Designing an antibody fragment against Helicobacter TrxA

The target is TrxA, a putative thioredoxin from Helicobacter. Its binding site spans a helix and neighbouring loops, mixing hydrophobic and charged side chains.

Target sequence: MQNITEKEYGQVTKEGLVVVEFGASWCPDCVRIEPIMQALSKEYEGKVKFYKVNFDDAESLKETLNIRRIPTLLFFKNGVEVGERLIEPGNRLVIENAIKALF

Starting antibody Fv: VH: EVQLQQSGAELVRPGALVKLSCKASGFSITDHFTHWVKQRPEQGLEWIGWIFPLTGATIYDPRFRGKASITADTSSNTAYLQLSSLTSEDAAVYYCATEVRTDNDIKYYWGQGTTLTVSA VL: DIQMTQSPSSLFASLGGKVTITCKASQDIYNDLAWFQHKPGKGPRLLIHYASKLAPGIPSRFSGSGSGRDYSFSISNLEPEDIATYYCLQSAGIYTFGGGTKLEIK

Here is the predicted structure of the unmutated complex.
Amino acid sequence: MQNITEKEYGQVTKEGLVVVEFGASWCPDCVRIEPIMQALSKEYEGKVKFYKVNFDDAESLKETLNIRRIPTLLFFKNGVEVGERLIEPGNRLVIENAIKALF
Amino acid sequence: EVQLQQSGAELVRPGALVKLSCKASGFSITDHFTHWVKQRPEQGLEWIGWIFPLTGATIYDPRFRGKASITADTSSNTAYLQLSSLTSEDAAVYYCATEVRTDNDIKYYWGQGTTLTVSA
Amino acid sequence: DIQMTQSPSSLFASLGGKVTITCKASQDIYNDLAWFQHKPGKGPRLLIHYASKLAPGIPSRFSGSGSGRDYSFSISNLEPEDIATYYCLQSAGIYTFGGGTKLEIK
């Protein structure tokens, strides 16, 4: 998964199917889902783009998006946030179902 | 029986390096967080850091960066705490703890503690 | 860094009485707070997690409450075995313990 800054967020979400994770390396729940996210990003390579934003380095963006808890996953289709955000998801099934809903 | 068995007491000289061990039995440490905690009588409990052995991810309290190094060996089901450049400030009891989730609950399994004495 | 301010630092109480210990976080921690009992010569013992949930095997005379930044821990019907030092631990960021509360029973 590619790490991005808050400055890159607008550009990377503009088109196609995109998943953005807000997280941090100190966050145990983020660390627990990292193997899941890495596997899913490989399985959907070429179909869905996966990005990670460091929560501590995105002060303006997290306030604008009202991101208060991590990990939080946002889903985009052609520049529009779609579906419900996943807040502190813990298992592959929940995360993959949200990805499949992009199609 | 679920158990964390820590290595025995250590007496070391200032400037030395020591490696403490924490062996788990009755469960695997691989997909659980193992923590290290320092206890000095006047200072209470101080959290040092954790390791998630499955990925090798570690995090340290800023006060222990450069002092502590946490590793794990999943094949021996053992976590380690290495302390470098020892001073009298490092003399303490060191505990390991593993967070293990069961059905609808969470448990912390604690080792018995390892006493580290630093003397010239 | 999330700072935990635990009060009081020490308490004296009577057998059968009730005590309350508080922890205040420097920011919201969303109930990611545990309470531990620590006696000399032993590892700490988990009493409460998620601010209010009793750990397995812990008597109901131990309780926890709170939200946001402000958390409380109480022991009712105090018994001699409750003589210990008690700590809160937050896990919403880099883990930090409160300063501890030493409980004496007269």
């Amino acid at each position: 998964m590619q790490n991005i800054t808050e400055k890159e967020y607008g550009q990377v979400t503009k088109e196609g199917l995109v998943v953005v994770e807000f997280g941090a390396s100190w966050c145990p729940d983020c660390v627990r889902i990292e193997p899941i996210m890495q596997a899913l990003s490989k399985e959907y390579e070429g179909k869905v783009k996966f990005y990670k934003v460091n929560f501590d380095d995105a002060e303006s963006l997290k306030e604008t998006l009202n991101i208060r808890r991590i990990p939080t996953l946002l889903f985009f289709k052609n520049g529009v946030e779609v579906g419900e955000r996943l807040i502190e998801p813990g298992n592959r099934l929940v995360i993959e179902n949200a990805i499949k809903a992009l199609f | 029986e679920v158990q964390l068995q820590q290595s025995g007491a250590e007496l070391v000289r200032p400037g030395a390096l020591v490696k403490l061990s924490c062996k788990a039995s009755g469960f695997s440490i691989t997909d659980h967080f193992t923590h290290w905690v320092k206890q000095r009588p006047e200072q209470g409990l101080e959290w040092i850091g954790w390791i998630f052995p499955l990925t090798g991810a570690t995090i340290y309290d800023p006060r222990f960066r450069g002092k502590a190094s946490i590793t794990a060996d999943t094949s021996s089901n053992t976590a380690y705490l290495q302390l470098s450049s020892l001073t009298s400030e490092d003399a303490a009891v060191y505990y390991c703890a593993t967070e293990v989730r069961t059905d609808n609950d969470i448990k912390y399994y604690w080792g018995q503690g390892t006493t580290l004495t630093v003397s010239a | 860094d999330i700072q935990m301010t635990q009060s009081p630092s020490s308490l004296f109480a009577s057998l059968g009485g009730k005590v309350t210990i508080t922890c205040k976080a420097s920011q919201d921690i969303y109930n990611d707070l545990a309470w531990f009992q620590h006696k000399p010569g032993k590892g700490p013992r988990l009493l409460i997690h998620y601010a209010s949930k009793l750990a397995p095997g812990i008597p109901s005379r131990f309780s926890g409450s709170g939200s946001g930044r402000d958390y409380s821990f109480s022991i009712s019907n105090l018994e001699p075995e409750d003589i210990a030092t008690y700590y809160c631990l937050q896990s919403a960021g880099i883990y930090t313990f409160g300063g501890g509360t030493k409980l004496e029973i007269k």

The site comprises target Pro28, Asp29, Val31, Arg32 and Pro35 in the helix, and Ser25, Trp26, Phe55, Arg68 and Arg69 in loops. The prefixes H: and L: mark the binder's heavy and light chains, numbered sequentially along each chain; unprefixed residues belong to the target. Each design is made from, and compared with, the best so far, called the parent. All structures and binding effects are computed estimates that experiments would need to confirm.

1. Problem: Is the L:Gly93Ser version predicted to bind better than the parent? Solution: No, it is a much poorer binder in the model. This CDR-L3 glycine only grazes Trp26, yet with serine the complex cannot be reliably modelled. The loop may need glycine's backbone freedom or small size.

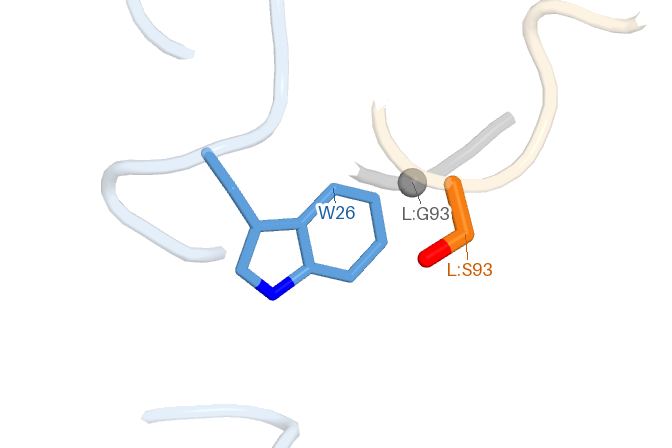
L:Gly93Ser near target Trp26, with the old side chain gray, the new one orange and target residues blue. Throughout, dashed lines are the polar contacts of just the one model drawn; the text counts only contacts that most of the models share.

2. Problem: Do L:Tyr30Ala and L:Gly93Asn together improve predicted binding? Solution: It appears not; binding worsens. The CDR-L1 tyrosine that rested against Arg69 is gone, as is the glycine beside Trp26, and the binder's placement becomes uncertain. Either mutation could be responsible.

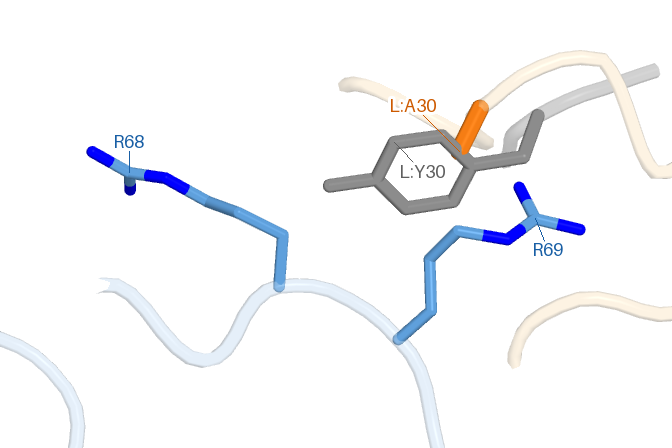
L:Tyr30Ala with target Arg68 and Arg69.

3. Problem: With H:Ala57Phe, would the modelled complex be more or less stable? Solution: Much less stable. The CDR-H2 alanine just brushes Val31, and phenylalanine yields no dependable binding arrangement. There is probably too little room for a ring.

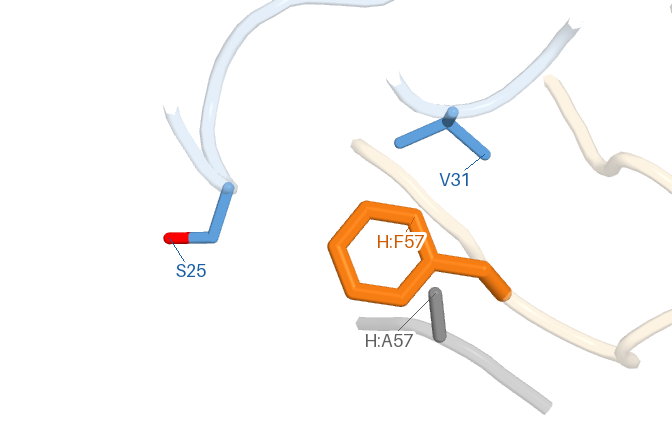
H:Ala57Phe with target Ser25 and Val31.

4. Problem: Is the H:His32Asp version expected to outperform the parent? Solution: Yes, it is the better predicted binder. The CDR-H1 histidine has no lasting target contact, whereas aspartate forms a salt bridge with Arg32. Elsewhere, Arg69 gains a salt bridge with L:Asp32 and a backbone hydrogen bond with L:Tyr30. Pairing these arginines with acids plausibly explains the gain. This design becomes the parent.

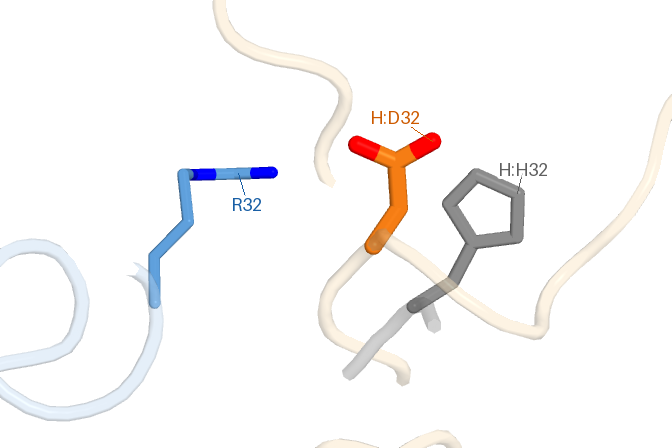
H:His32Asp with target Arg32.

5. Problem: Is the binder improved by H:Asn104Gly with L:Ala92Gly? Solution: It appears so, by prediction. Position H:104 in CDR-H3 has no consistent target contact before or after, and L:92 in CDR-L3 still only skims Trp26. However, L:Tyr30 now leans on Phe55, and L:Tyr50 hydrogen-bonds to Arg69. The glycines may let the loops settle differently, though neither can be credited alone. Both are carried forward.

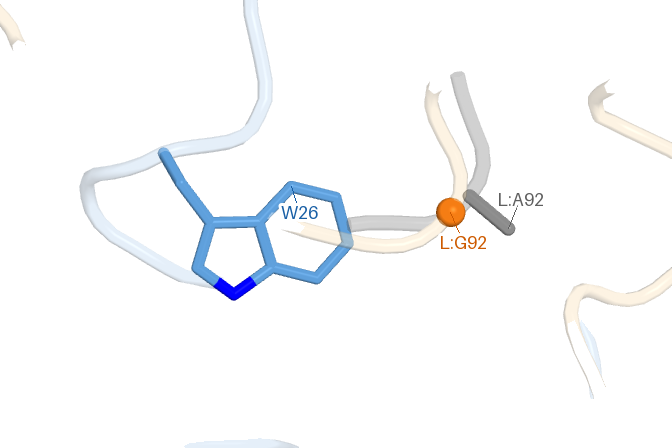
L:Ala92Gly with target Trp26.

6. Problem: Would H:Trp50Thr plus L:Tyr50Gln raise or lower the computed stability of the complex? Solution: Lower it. The CDR-H2 tryptophan covers Trp26, Pro28 and Val31, while the CDR-L2 tyrosine lies against Arg69 and hydrogen-bonds to it. Neither replacement keeps a steady contact. Other losses include the L:Asp32 salt bridge, and new packing, such as H:Leu54 against Pro35, apparently cannot compensate. The two mutations' effects are not separable.

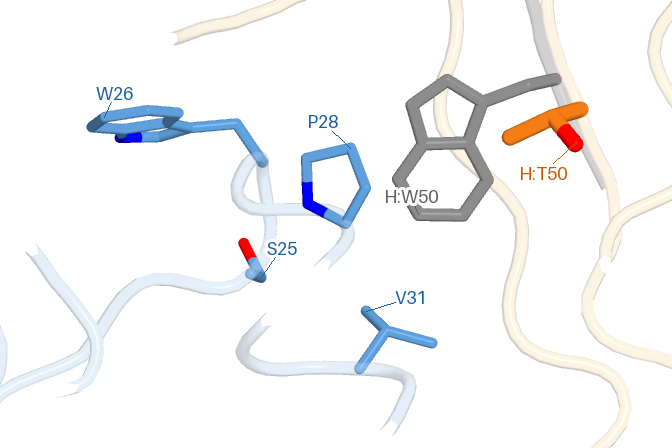
H:Trp50Thr with target Ser25, Trp26, Pro28 and Val31.

7. Problem: Does the H:Thr55Glu version beat the parent in predicted binding? Solution: No, it is far poorer. The CDR-H2 threonine sits against Pro35, but with glutamate no trustworthy complex emerges. A longer, charged side chain probably suits this nonpolar spot badly.

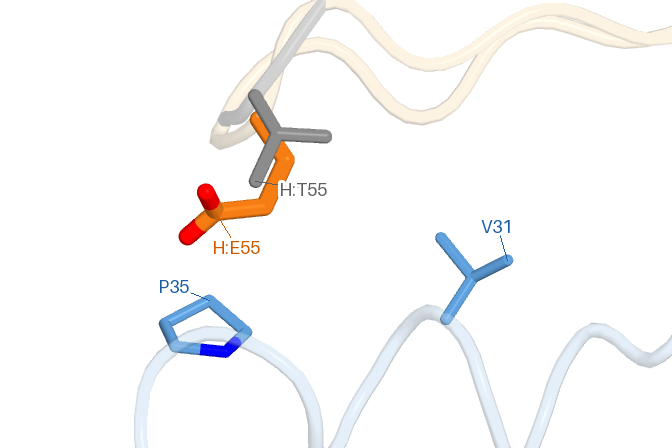
H:Thr55Glu superimposed on the parent's pose, with target Val31 and Pro35.

8. Problem: Do H:Ile59Leu and L:Tyr30Phe improve modelled binding? Solution: It appears not; it stays about the same. In CDR-H2, leucine keeps isoleucine's contact with Trp26 but not Ser25. Phenylalanine gives up tyrosine's packing against Phe55 and Arg68 but retains the backbone hydrogen bond to Arg69. H:Arg101 also approaches the like-charged Arg32. These conservative swaps seem tolerated together, and the parent is kept.

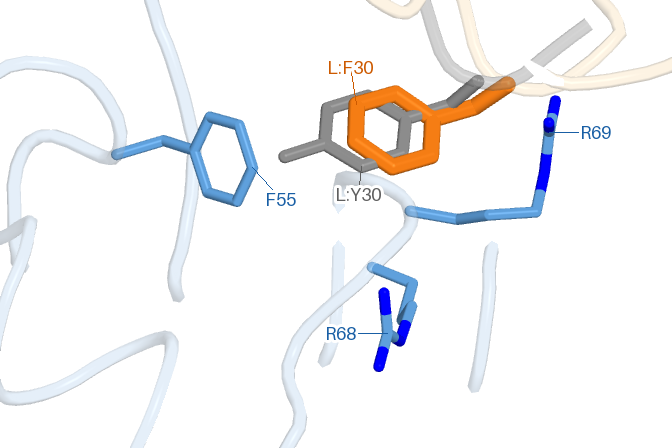
L:Tyr30Phe with target Phe55, Arg68 and Arg69.

9. Problem: If H:Asp31Ser went in, would the predicted complex be more or less stable? Solution: Far less stable. This CDR-H1 aspartate has a backbone hydrogen bond with Arg32, and the serine version cannot be placed with confidence. That bond alone hardly explains the loss; the negative charge may also help attract the arginine.

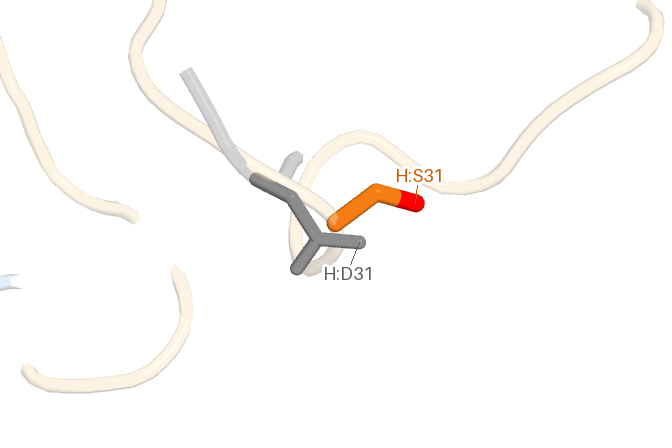
H:Asp31Ser, with no target residue close enough to be drawn.

10. Problem: Is the version with H:Phe52Trp and L:Gly93Lys a better predicted binder? Solution: No, a much poorer one. The CDR-H2 phenylalanine lies over Val31 and Arg32, and the glycine borders Trp26; enlarging both leaves the binding mode unresolved. Replacing the glycine alone was costly in design 1, so tryptophan's own effect is unknown.

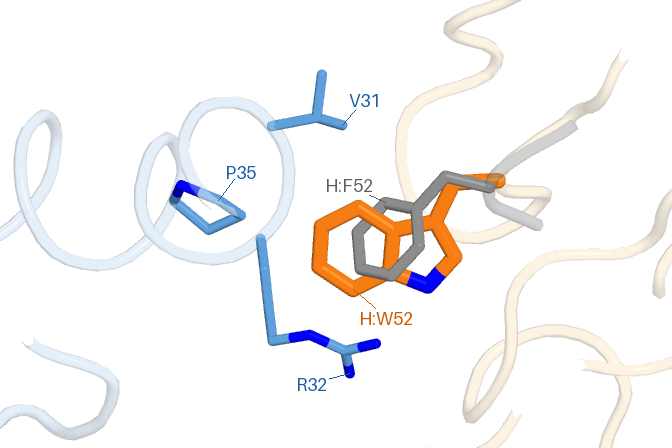
H:Phe52Trp with target Val31, Arg32 and Pro35.

11. Problem: Does H:Phe33Asp improve computed binding? Solution: It appears not; binding worsens sharply. The CDR-H1 ring nestles against Pro28, Val31 and Arg32, and aspartate gives no reliable complex. Although an acid helps next door at H:32, this position seems to need hydrophobic bulk.

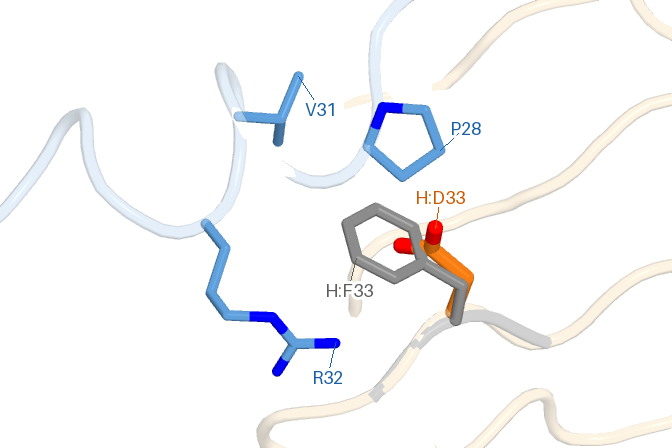
H:Phe33Asp superimposed on the parent's pose, with target Pro28, Val31 and Arg32.

12. Problem: With H:Phe33Thr and H:Arg101Pro, is the complex expected to be more or less stable? Solution: Much less stable. The pair removes both that ring and the CDR-H3 arginine, which in the parent rests against Asp29 and forms a salt bridge with it. The binder's position becomes unclear. Either loss could matter, and proline may also distort the loop.

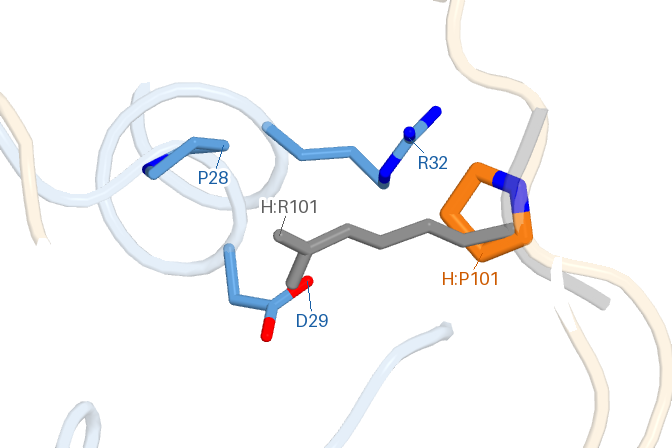
H:Arg101Pro superimposed on the parent's pose, with target Pro28, Asp29 and Arg32.

13. Problem: Is the L:Gly93Phe version modelled as a better binder than the parent? Solution: No, it is far poorer. Glycine's light touch on Trp26 gives way to an uncertain complex. Designs with small, polar, charged and aromatic replacements have all lost ground, suggesting a need for glycine itself, perhaps to shape the loop.

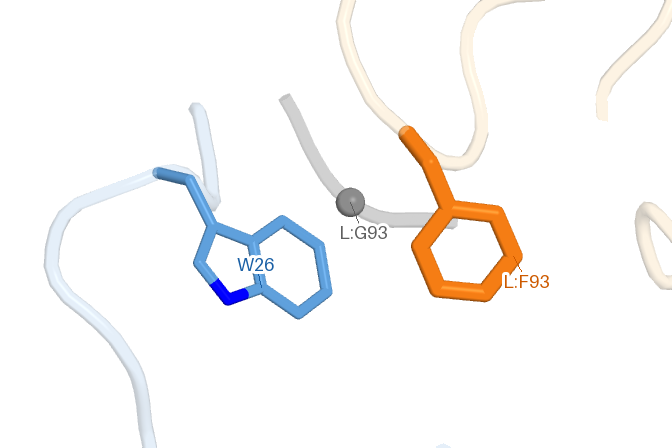
L:Gly93Phe with target Trp26.

14. Problem: Is predicted binding improved by L:Tyr30Arg? Solution: It appears so. Like tyrosine, arginine lies against Phe55 and Arg68 and keeps the backbone hydrogen bond with Arg69. It adds a hydrogen bond to the backbone of Arg68, although L:Tyr50 loses its bond to Arg69. A long side chain that both packs and donates hydrogen bonds seems to outweigh the nearby positive charges. This design becomes the parent.

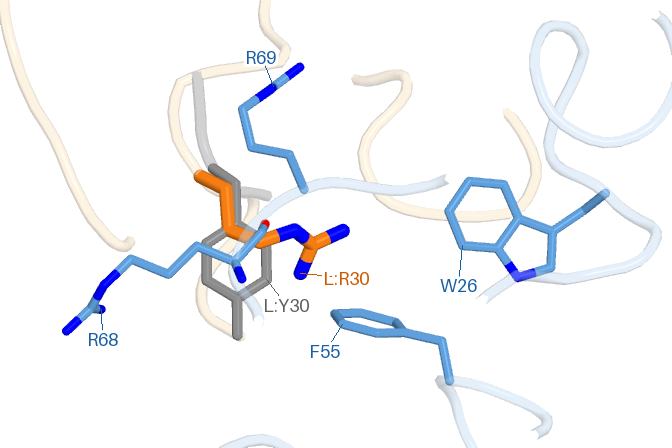
L:Tyr30Arg with target Trp26, Phe55, Arg68 and Arg69.

15. Problem: Would L:Asp32His make the modelled complex more or less stable? Solution: Less stable. The CDR-L1 aspartate forms a salt bridge with Arg69, whereas histidine makes only glancing contact with Arg68, Arg69 and Glu88. L:Arg30 also loses its backbone bond with Arg69. The acid probably holds that arginine in place.

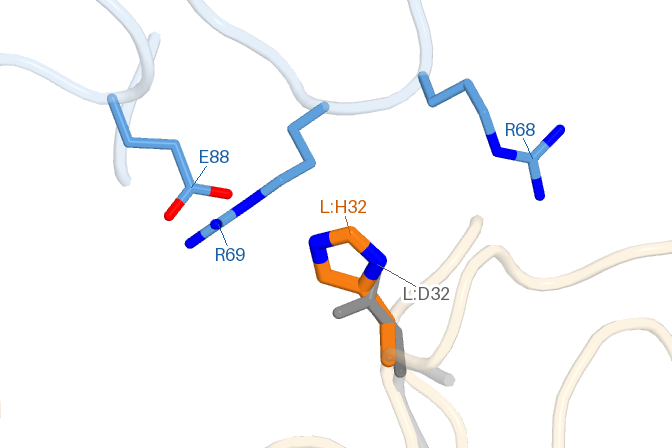
L:Asp32His with target Arg68, Arg69 and Glu88.

16. Problem: Is the H:Arg101Asp version predicted to bind better than the parent? Solution: No, much more poorly. The salt bridge to Asp29 is forfeited, and no convincing arrangement is found. Losing that pairing is the likely cause, perhaps compounded by repulsion between the acids.

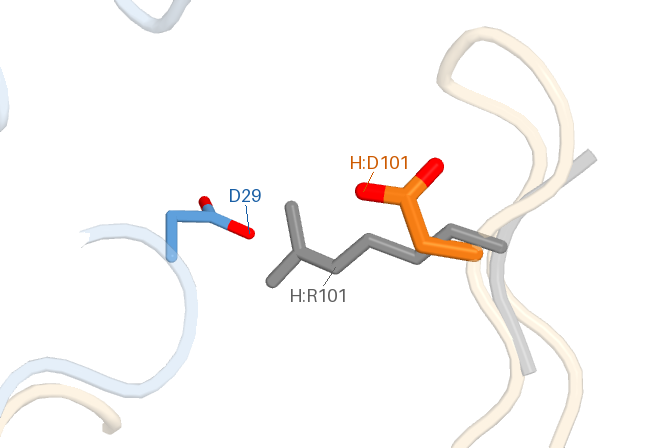
H:Arg101Asp superimposed on the parent's pose, with target Asp29.

17. Problem: Does H:Trp50Arg improve expected binding? Solution: It appears not; binding worsens greatly. Arginine still touches Pro28 and hydrogen-bonds to the backbone of Trp26, but lacks tryptophan's packing against Trp26 and Val31. H:Ile59 also leaves Ser25. As threonine suggested in design 6, this patch seems to need a broad hydrophobic surface.

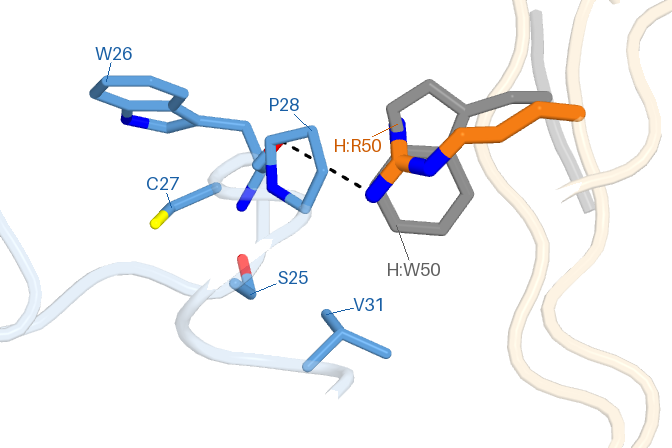
H:Trp50Arg with target Ser25, Trp26, Cys27, Pro28 and Val31.

18. Problem: With L:Asp32Ser, would the computed complex be more or less stable? Solution: Far less stable. Serine makes no persistent contact in place of the Arg69 salt bridge, and the binder shifts. H:Trp50 loses Trp26, H:Ile59 loses Ser25, and L:Arg30 loses its backbone bond with Arg69. Together with the histidine result, this suggests that the negative charge anchors this side of the interface.

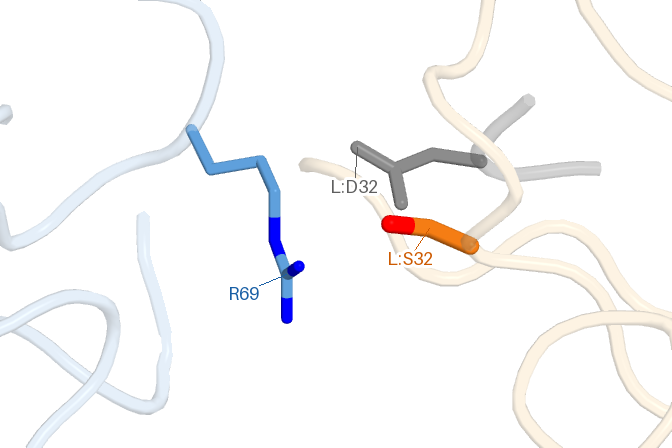
L:Asp32Ser with target Arg69.

The best overall is design 14, carrying H:His32Asp, H:Asn104Gly, L:Ala92Gly and L:Tyr30Arg. It is predicted to bind far better than the starting antibody, with a confidently modelled interface.

Final sequence: VH: EVQLQQSGAELVRPGALVKLSCKASGFSITDDFTHWVKQRPEQGLEWIGWIFPLTGATIYDPRFRGKASITADTSSNTAYLQLSSLTSEDAAVYYCATEVRTDGDIKYYWGQGTTLTVSA VL: DIQMTQSPSSLFASLGGKVTITCKASQDIRNDLAWFQHKPGKGPRLLIHYASKLAPGIPSRFSGSGSGRDYSFSISNLEPEDIATYYCLQSGGIYTFGGGTKLEIK

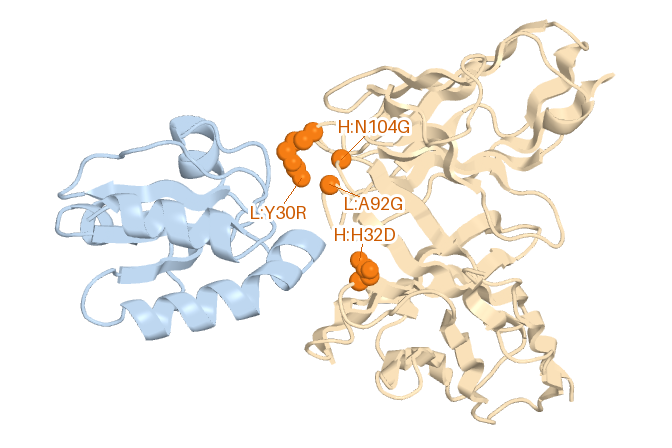
The final complex, with the target pale blue, the binder pale orange and side chains that differ from the start as orange spheres.

The predictions favor a hydrophobic centre flanked by matched charges. The aromatic residues H:Phe33, H:Trp50 and H:Phe52 cover the patch formed by target Trp26, Pro28, Val31 and Arg32, supported by H:Ile59, L:Ile94 and L:Tyr95, while H:Thr55 meets Pro35. Around them, the models prefer acids at H:32 for Arg32 and at L:32 for Arg69, arginine at H:101 for Asp29, and arginine at L:30 to lie along Phe55 and reach the Arg68 backbone. They also favor keeping H:Asp31 and the paired glycine mutations at H:104 and L:92. They argue against charged replacements at H:33, H:50 or H:55, a bulky ring at H:57, breaking the salt bridges, and replacing L:Gly93.